Tuning an antibody Fv against a NIPSNAP domain protein

The starting design was an antibody Fv, with a heavy chain (HC) and a light chain (LC), set against a NIPSNAP domain-containing protein from Deltaproteobacteria bacterium RBG_16_71_12. All structures and rankings here came from computation, and none from experiment. Residues are numbered sequentially along each chain.

Target: MYLITRTATLKNASITPKALGWAKEIAGYVNKNYPGFDVQVGLEMFGHARVHWSYSAPTLEKLETANAKLIQDQKYWAMIETAKEFWVDGSLKDTIVMVVP

Starting design: VH: QVQLKESGPDLVQPSQTLSLTCTVSGFPVKKFYIHWVRQPPGKGLEWVGTLDFYGSTSYNSALKSRLSISRDTSKNQVFLKLSSLETEDTAMYYCTRVLGFFFVLLAMAYWGQGTSVTVSS VL: DIQMTQTTSSLSASLGDRVTFSCRASQDIENYLNWYQQKPDGTVKLLIFYASLLHSGVPSRFSGSGSGTDYSLTIANLEQEDFATYFCQQDDDYPLTFGSGTKLEIK

Computed backbone of the complex, before any changes:
């Protein structure tokens, strides 16, 4: 079991409502079309202006299989392309934790 | 099958501009981060720069004033331009692709064979 | 900038041995550490990413460990194809930086 969090830093305060709306929309799309990950969206409350997408997978191979399908998903990539102005360039980062049985 | 191939001149003169092309196949270049990495003869690997899937760039600070990385997504190509060449720019130049979208966006999972560039009078 | 240090420039070992490569970062890099193999012909392959995760197709005799500033790559049951140079590289922050590499020579 792996816990994965993707974070990105909000570019400024004025785009925050649009960025959160988009973050929820893309998480909802993934949850509907790629079931099993249960992607949740969070906003850091203090110290950092970051949005989190948190999810889990039983194996890294399952993540890789889903990623291969997602690369070919034109609707997903159309949503990604609309989000360029929400995030500080270079702020996208993944954190991966292996759950200890 | 994921492949990357670097091409360009093997010999250039100081003060000229180096132009390299990375031609990729097996994946759409617009959906992945691409790195350029170089290795001077007998030395270690040095990161040159990165192009993200939005087309934004991050550059090695020592090279930033002379460096331009760009792409043509319709041709599945990435370009490196390095101006005001010095003999220290002599190196093997590699283009690389990251693992994928979901995690560890920056690890260099796939490498081209490299192209040798000599900067000499 | 985050400096990556591989203090050992070369190691010698015999076939079947266990070898360990060390890498130190100038600051905590939170497991954002990758290991690469470069063969003598210049071919480079990713071995380990995120400190300890094995890249697809890499033999299980390779393993990565460490945290914070100190990281290691281990090869168990050394084989002839393992004769190569090994680089660590951090991807915690830009600019991305490599260690100077450790060359493995088979006795």
């Amino acid at each position: 079991m792996y816990l994965i969090t993707r974070t990105a830093t909000l570019k400024n305060a004025s785009i925050t409502p649009k960025a959160l709306g988009w973050a929820k929309e893309i998480a909802g799309y993934v949850n509907k079309n790629y079931p099993g990950f249960d992607v949740q969206v969070g906003l850091e409350m203090f110290g950092h202006a970051r949005v989190h997408w948190s999810y889990s997978a039983p194996t890294l191979e399952k993540l890789e299989t889903a990623n291969a399908k997602l690369i070919q998903d034109q609707k997903y990539w159309a949503m990604i392309e609309t989000a360029k102005e929400f995030w500080v360039d270079g702020s996208l980062k993944d954190t991966i934790v292996m759950v200890v049985p | 099958q994921v492949q990357l191939k670097e091409s360009g001149p093997d010999l250039v003169q100081p003060s000229q501009t180096l132009s390299l092309t990375c031609t990729v196949s097996g994946f759409p270049v617009k959906k992945f981060y691409i790195h350029w990495v170089r290795q001077p003869p007998g030395k270690g690997l040095e990161w040159v720069g990165t192009l993200d899937f939005y087309g934004s760039t991050s550059y090695n600070s020592a090279l930033k004033s002379r460096l331009s990385i760009s792409r043509d997504t319709s041709k599945n190509q990435v370009f490196l331009k390095l101006s005001s060449l010095e003999t220290e720019d002599t190196a093997m130049y590699y283009c690389t692709r990251v693992l994928g979208f979901f995690f560890v966006l920056l690890a260099m999972a796939y490498w081209g064979q490299g192209t040798s560039v000599t900067v000499s009078s | 900038d985050i400096q990556m240090t591989q203090t050992t420039s070369s190691l010698s070992a015999s076939l079947g041995d266990r070898v360990t490569f060390s890498c130190r970062a100038s600051q905590d890099i939170e497991n954002y550490l990758n290991w690469y193999q470069q063969k003598p012909d210049g071919t480079v392959k990713l071995l380990i990413f995120y400190a300890s995760l094995l890249h697809s197709g890499v033999p299980s005799r390779f393993s990565g460990s460490g945290s914070g500033t100190d990281y290691s790559l281990t090869i168990a049951n050394l084989e002839q194809e393992d004769f190569a140079t090994y680089f660590c590289q951090q991807d915690d922050d830009y600019p991305l930086t490599f260690g100077s590499g450790t060359k493995l020579e088979i006795k």

CDR-H1 and CDR-H2 lay along the target's helical residues Ile71, Trp77, Ile80 and Lys84. In CDR-H3, HC Phe101, Phe102 and Phe103 reached between helices and strands, near the target's Arg6, Tyr55, Leu63 and Asn67. The LC followed the target strand from Lys93 to Ile96. Each step was compared with the baseline, the best design up to that point.

Step 1. Tyrosine in place of HC Lys31, leucine in place of HC Phe53 and arginine in place of LC Tyr32 ranked far lower. HC Lys31 had gripped the target's Ile71 and Trp77, HC Phe53 had rested on Trp77, Ile80 and Leu92, and LC Tyr32 had lain against Lys93 while hydrogen bonding to Asp94 and Thr95. The variant could not be placed reliably, and no single mutation can be blamed.

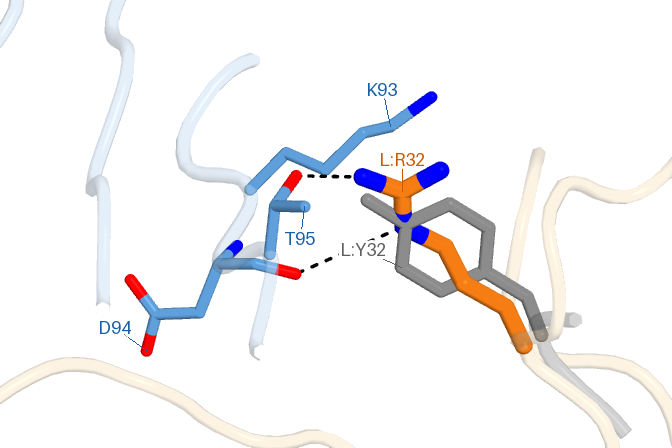
Arginine in place of LC Tyr32 beside target Lys93, Asp94 and Thr95, with the old side chain gray, the new one orange and target residues blue. Each close-up shows one of several predicted models, with close polar atoms joined by dashes; the description keeps to bonds found in a majority of the models.

Step 2. With glutamate in place of HC Phe32, the design ranked far lower. The CDR-H1 ring had leaned on the target's Ile71, and no dependable pose emerged without it. A charged carboxylate is probably a poor partner for that hydrophobic side chain.

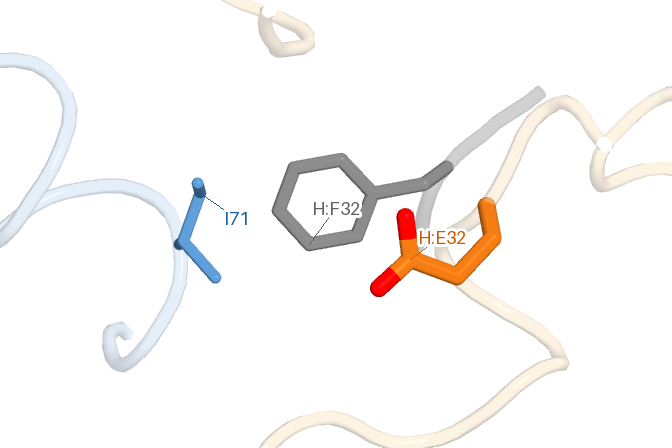
Glutamate in place of HC Phe32, near target Ile71.

Step 3. This variant had tyrosine in place of HC Lys30, asparagine in place of HC Gly100 and phenylalanine in place of LC Tyr32, and it ranked far lower. The mutations removed a salt bridge to the target's Glu81, added bulk where glycine had grazed Asn67, and deleted a hydroxyl beside Asp94 and Thr95. With the pose uncertain, their effects could not be separated.

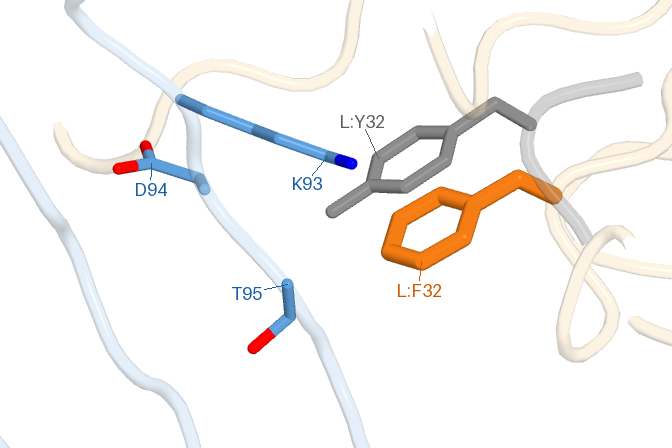
Phenylalanine in place of LC Tyr32, with target Lys93, Asp94 and Thr95.

Step 4. Tyrosine in place of HC Lys31, valine in place of HC Phe53 and lysine in place of LC Tyr50 also ranked far lower, with no trustworthy pose. LC Tyr50 had covered the target's Thr95 and Ile96 and hydrogen bonded to the Ile96 backbone. As in step 1, HC Lys31 and the ring at HC 53 were lost together, so the cause stayed ambiguous.

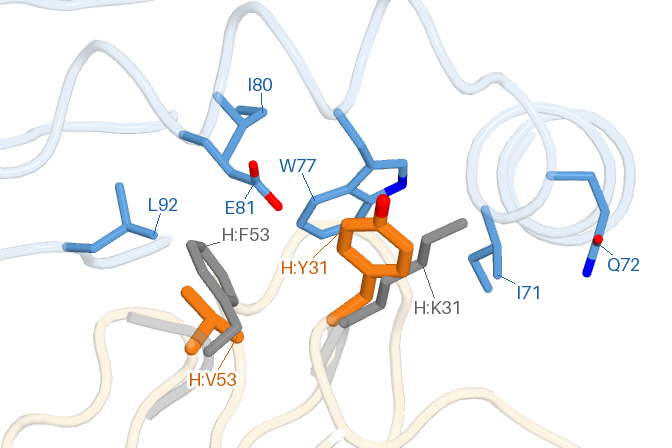
Tyrosine in place of HC Lys31 and valine in place of HC Phe53, overlaid on the earlier pose near target Ile71, Trp77, Ile80 and Leu92.

Step 5. Tryptophan in place of HC Phe101 left the ranking about level. It kept the backbone hydrogen bonds to the target's Arg6 and Asn67 and the packing against Arg6, Tyr76, Trp77 and Ile80. It also reached Leu92 and hydrogen bonded to Tyr76. The site evidently had room for a larger ring, but the added contacts earned nothing, and phenylalanine stayed.

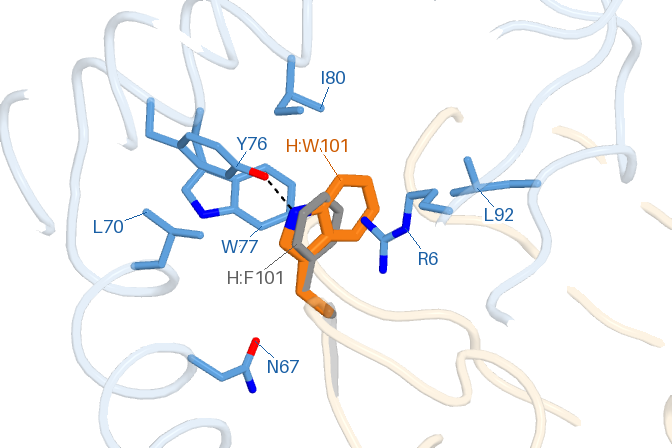
Tryptophan in place of HC Phe101, among target Arg6, Asn67, Tyr76, Trp77, Ile80 and Leu92.

Step 6. Isoleucine in place of HC Tyr54 ranked far lower. The CDR-H2 tyrosine had lain across the target's Ile80 and Lys84 and hydrogen bonded to the Ile80 backbone. The variant found no convincing pose, perhaps because a short, branched side chain offers neither a flat face nor a hydrogen bond donor.

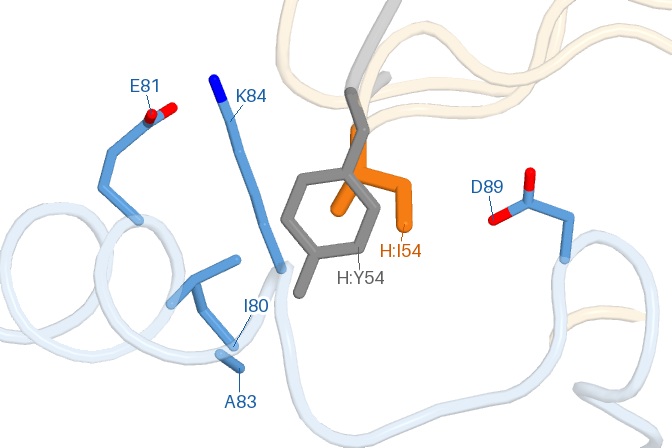
Isoleucine in place of HC Tyr54, near target Ile80 and Lys84.

Step 7. Given alanine in place of LC Leu53, the design ranked far lower. The CDR-L2 leucine had nestled against the target's Leu60 and Ile96, whereas alanine made no lasting contact. HC Phe101 also lost touch with Ile80. A methyl group was probably too short to cover this hydrophobic patch.

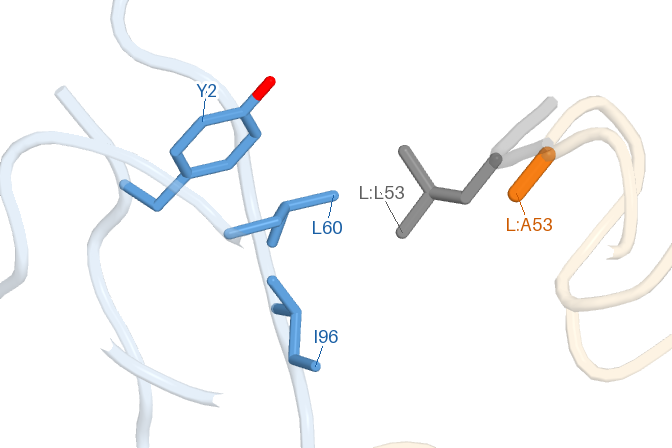
Alanine in place of LC Leu53, with target Leu60 and Ile96.

Step 8. Tryptophan in place of HC Phe53 ranked about the same. It met the same target residues, Trp77, Ile80 and Leu92, so either ring seemed to serve this hydrophobic surface. The starting design remained the baseline.

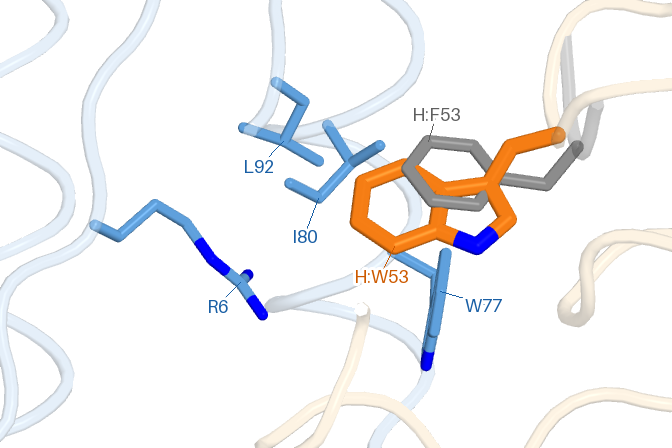
Tryptophan in place of HC Phe53, against target Trp77, Ile80 and Leu92.

Step 9. Glutamine in place of HC Phe103 ranked far higher and became the baseline. The ring had pressed on the target's Leu63 and Ile96, while glutamine only brushed Arg6, Asn67, Ile71, Trp77 and Asp94. Its neighbors rearranged: the HC Gly100 backbone gained a hydrogen bond to Asn67, and HC Phe101 left Tyr76 to pack against Glu64 and Asn67, giving up its backbone bonds to Arg6 and Asn67. The benefit may have come from CDR-H3 settling differently, since glutamine itself touched so little.

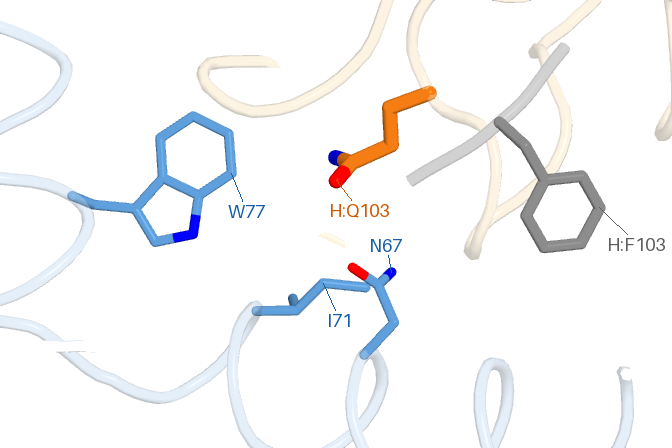
Glutamine in place of HC Phe103 near target Asn67, Ile71 and Trp77, with the old binder overlaid on the new pose.

Step 10. With histidine in place of LC Tyr32, the design ranked lower. Histidine still lay against the target's Lys93 but lost the hydrogen bonds to Thr95 and the Asp94 backbone, plausibly through its shorter reach. A new contact between LC Tyr94 and the target's Gly90 did not compensate.

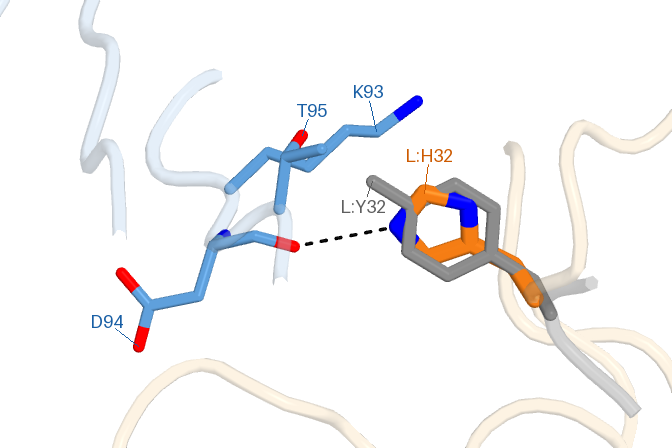
Histidine in place of LC Tyr32, beside target Lys93, Asp94 and Thr95.

Step 11. Methionine in place of HC Ser58 ranked higher and was carried forward. Serine had made no consistent contact from this CDR-H2 position, while the longer methionine just reached the target's loop residue Asp89. So faint a contact does not fully explain the gain.

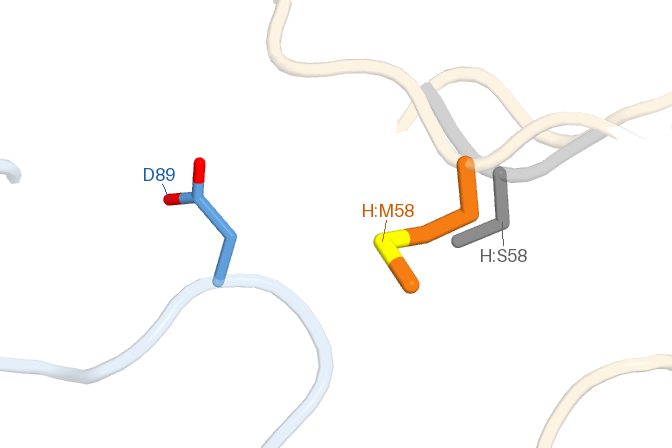
Methionine in place of HC Ser58, near target Asp89.

Step 12. Leucine in place of HC Phe101, phenylalanine in place of LC Tyr32 and serine in place of LC Asp92 together ranked lower. Leucine moved from the ring's site at the target's Leu63, Glu64 and Asn67 toward Tyr76 and Trp77, and HC Phe102 shifted off Ile4, Leu60 and Asp94. LC Phe32 packed along the strand without hydrogen bonding. LC Ser92 kept a backbone bond to Lys93 but lost the salt bridge. Any of these changes could have contributed.

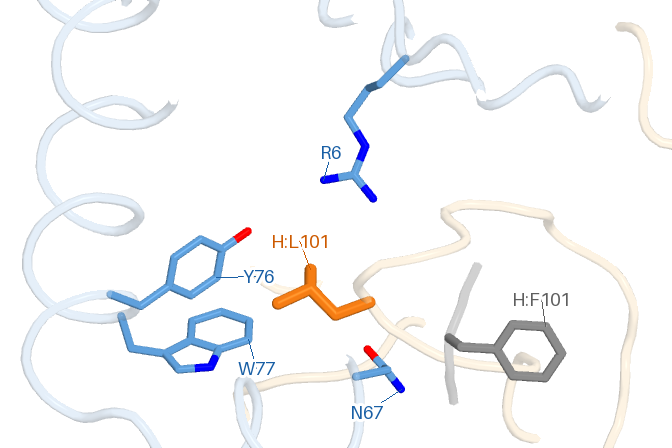
Leucine in place of HC Phe101 among target Arg6, Asn67, Tyr76 and Trp77, with the old binder overlaid on the new pose.

Step 13. A variant with tryptophan in place of HC Tyr54, phenylalanine in place of HC Val104 and serine in place of LC Asp91 ranked higher and became the baseline. Tryptophan kept the hydrogen bond to the target's Ile80 backbone and spread onto Trp87 and Leu92, though a backbone bond to Lys84 was lost. HC Phe104 retained valine's contacts with Arg6, Leu92, Lys93 and Asp94 and added a backbone bond to Asp94. LC 91 made no stable contact before or after. Broader aromatic coverage may have helped, but none of these mutations was tested alone.

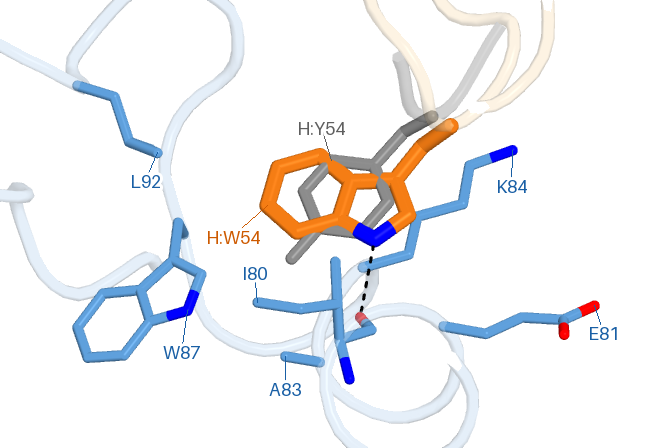
Tryptophan in place of HC Tyr54, with target Ile80, Ala83, Lys84, Trp87 and Leu92.

Step 14. Isoleucine in place of HC Tyr33 hardly moved the ranking and was not kept. Tyrosine had only skimmed the target's Leu92, and isoleucine made no persistent contact. Contacts elsewhere came and went, but this CDR-H1 side chain appeared to contribute little.

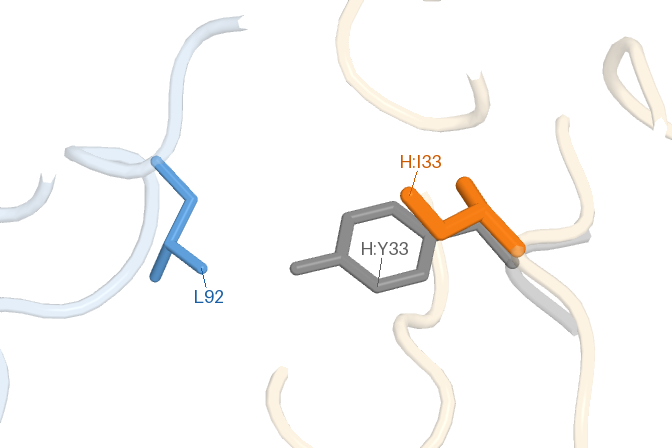
Isoleucine in place of HC Tyr33, near target Leu92.

Step 15. Histidine in place of LC Tyr32, tried on the current baseline, ranked about the same, and tyrosine stayed. Histidine again lay against the target's Lys93 and missed Thr95, but this time it kept the hydrogen bond to the Asp94 backbone. That may explain the contrast with step 10, and it suggests that a mutation's cost depends on its surroundings.

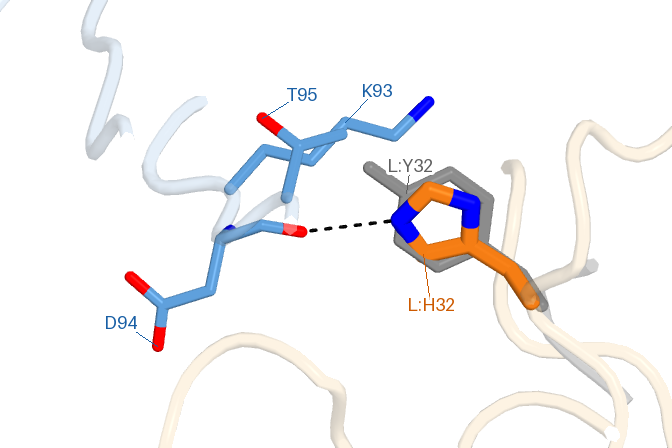
Histidine in place of LC Tyr32, with target Lys93, Asp94 and Thr95.

Step 16. Lysine in place of HC Leu105 ranked far lower. The CDR-H3 leucine had rested against the target's Asp94, whereas lysine formed a salt bridge with Glu64 in a shifted pose. HC Lys30 gained a salt bridge to Glu81, but HC Pro28 lost Ile71 and HC Phe101 lost Phe37. The new charge pairs apparently could not repay the disturbed fit.

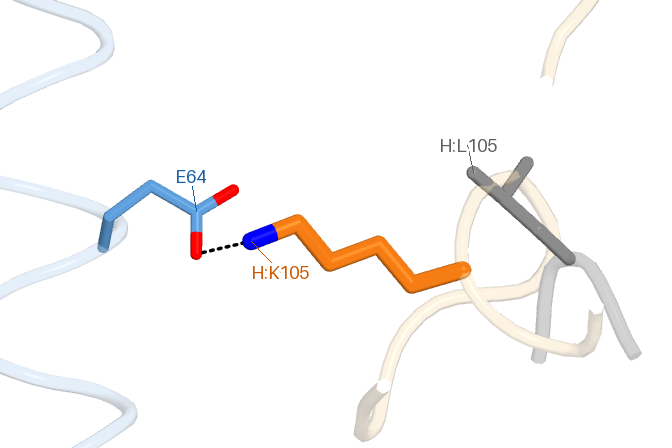
Lysine in place of HC Leu105 near target Glu64, with the old binder overlaid on the new pose.

The best design came from step 13. It carried HC Trp54, Met58, Gln103 and Phe104 with LC Ser91, ranked far higher than the start, and had a confidently predicted interface.

Final design: VH: QVQLKESGPDLVQPSQTLSLTCTVSGFPVKKFYIHWVRQPPGKGLEWVGTLDFWGSTMYNSALKSRLSISRDTSKNQVFLKLSSLETEDTAMYYCTRVLGFFQFLLAMAYWGQGTSVTVSS VL: DIQMTQTTSSLSASLGDRVTFSCRASQDIENYLNWYQQKPDGTVKLLIFYASLLHSGVPSRFSGSGSGTDYSLTIANLEQEDFATYFCQQSDDYPLTFGSGTKLEIK

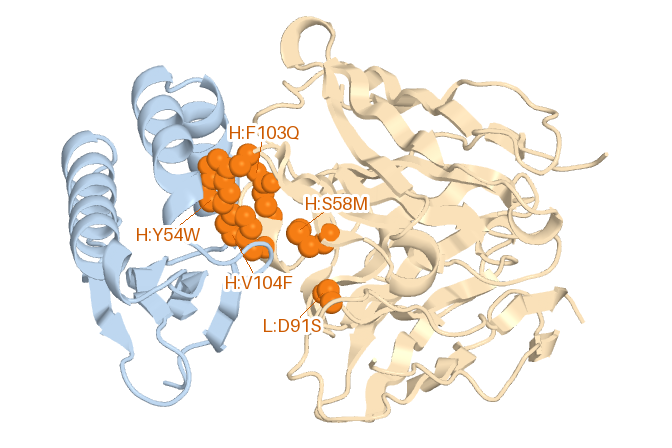
The whole final complex, with the target pale blue, the binder pale orange and side chains that differ from the start as orange spheres.

On the target's helices, the predictions favored aromatic cover: phenylalanine at HC 32 against Ile71, phenylalanine or tryptophan at HC 53 against Trp77 and Ile80, and a ring at HC 54 able to hydrogen bond to the Ile80 backbone. HC Lys31 also held Ile71 and Trp77, though it was never changed alone. Methionine suited HC 58, beside the target's Asp89 and Gly90.

In CDR-H3, the favored arrangement set HC Phe101 and Phe102 around the target's Leu63, glutamine at HC 103, and hydrophobic HC Phe104 and Leu105 beside Asp94. Along the target strand from Lys93 to Ile96, it kept hydrogen-bonding tyrosines at LC 32 and 50 and LC Asp92 paired with Lys93, while LC Leu53 covered the target's Leu60.

The predictions argued against glutamate at HC 32, lysine at HC 105, isoleucine at HC 54 and trimming LC Leu53 to alanine. They also gave no automatic reward for an extra contact or salt bridge, so each is best judged by how the whole interface settles.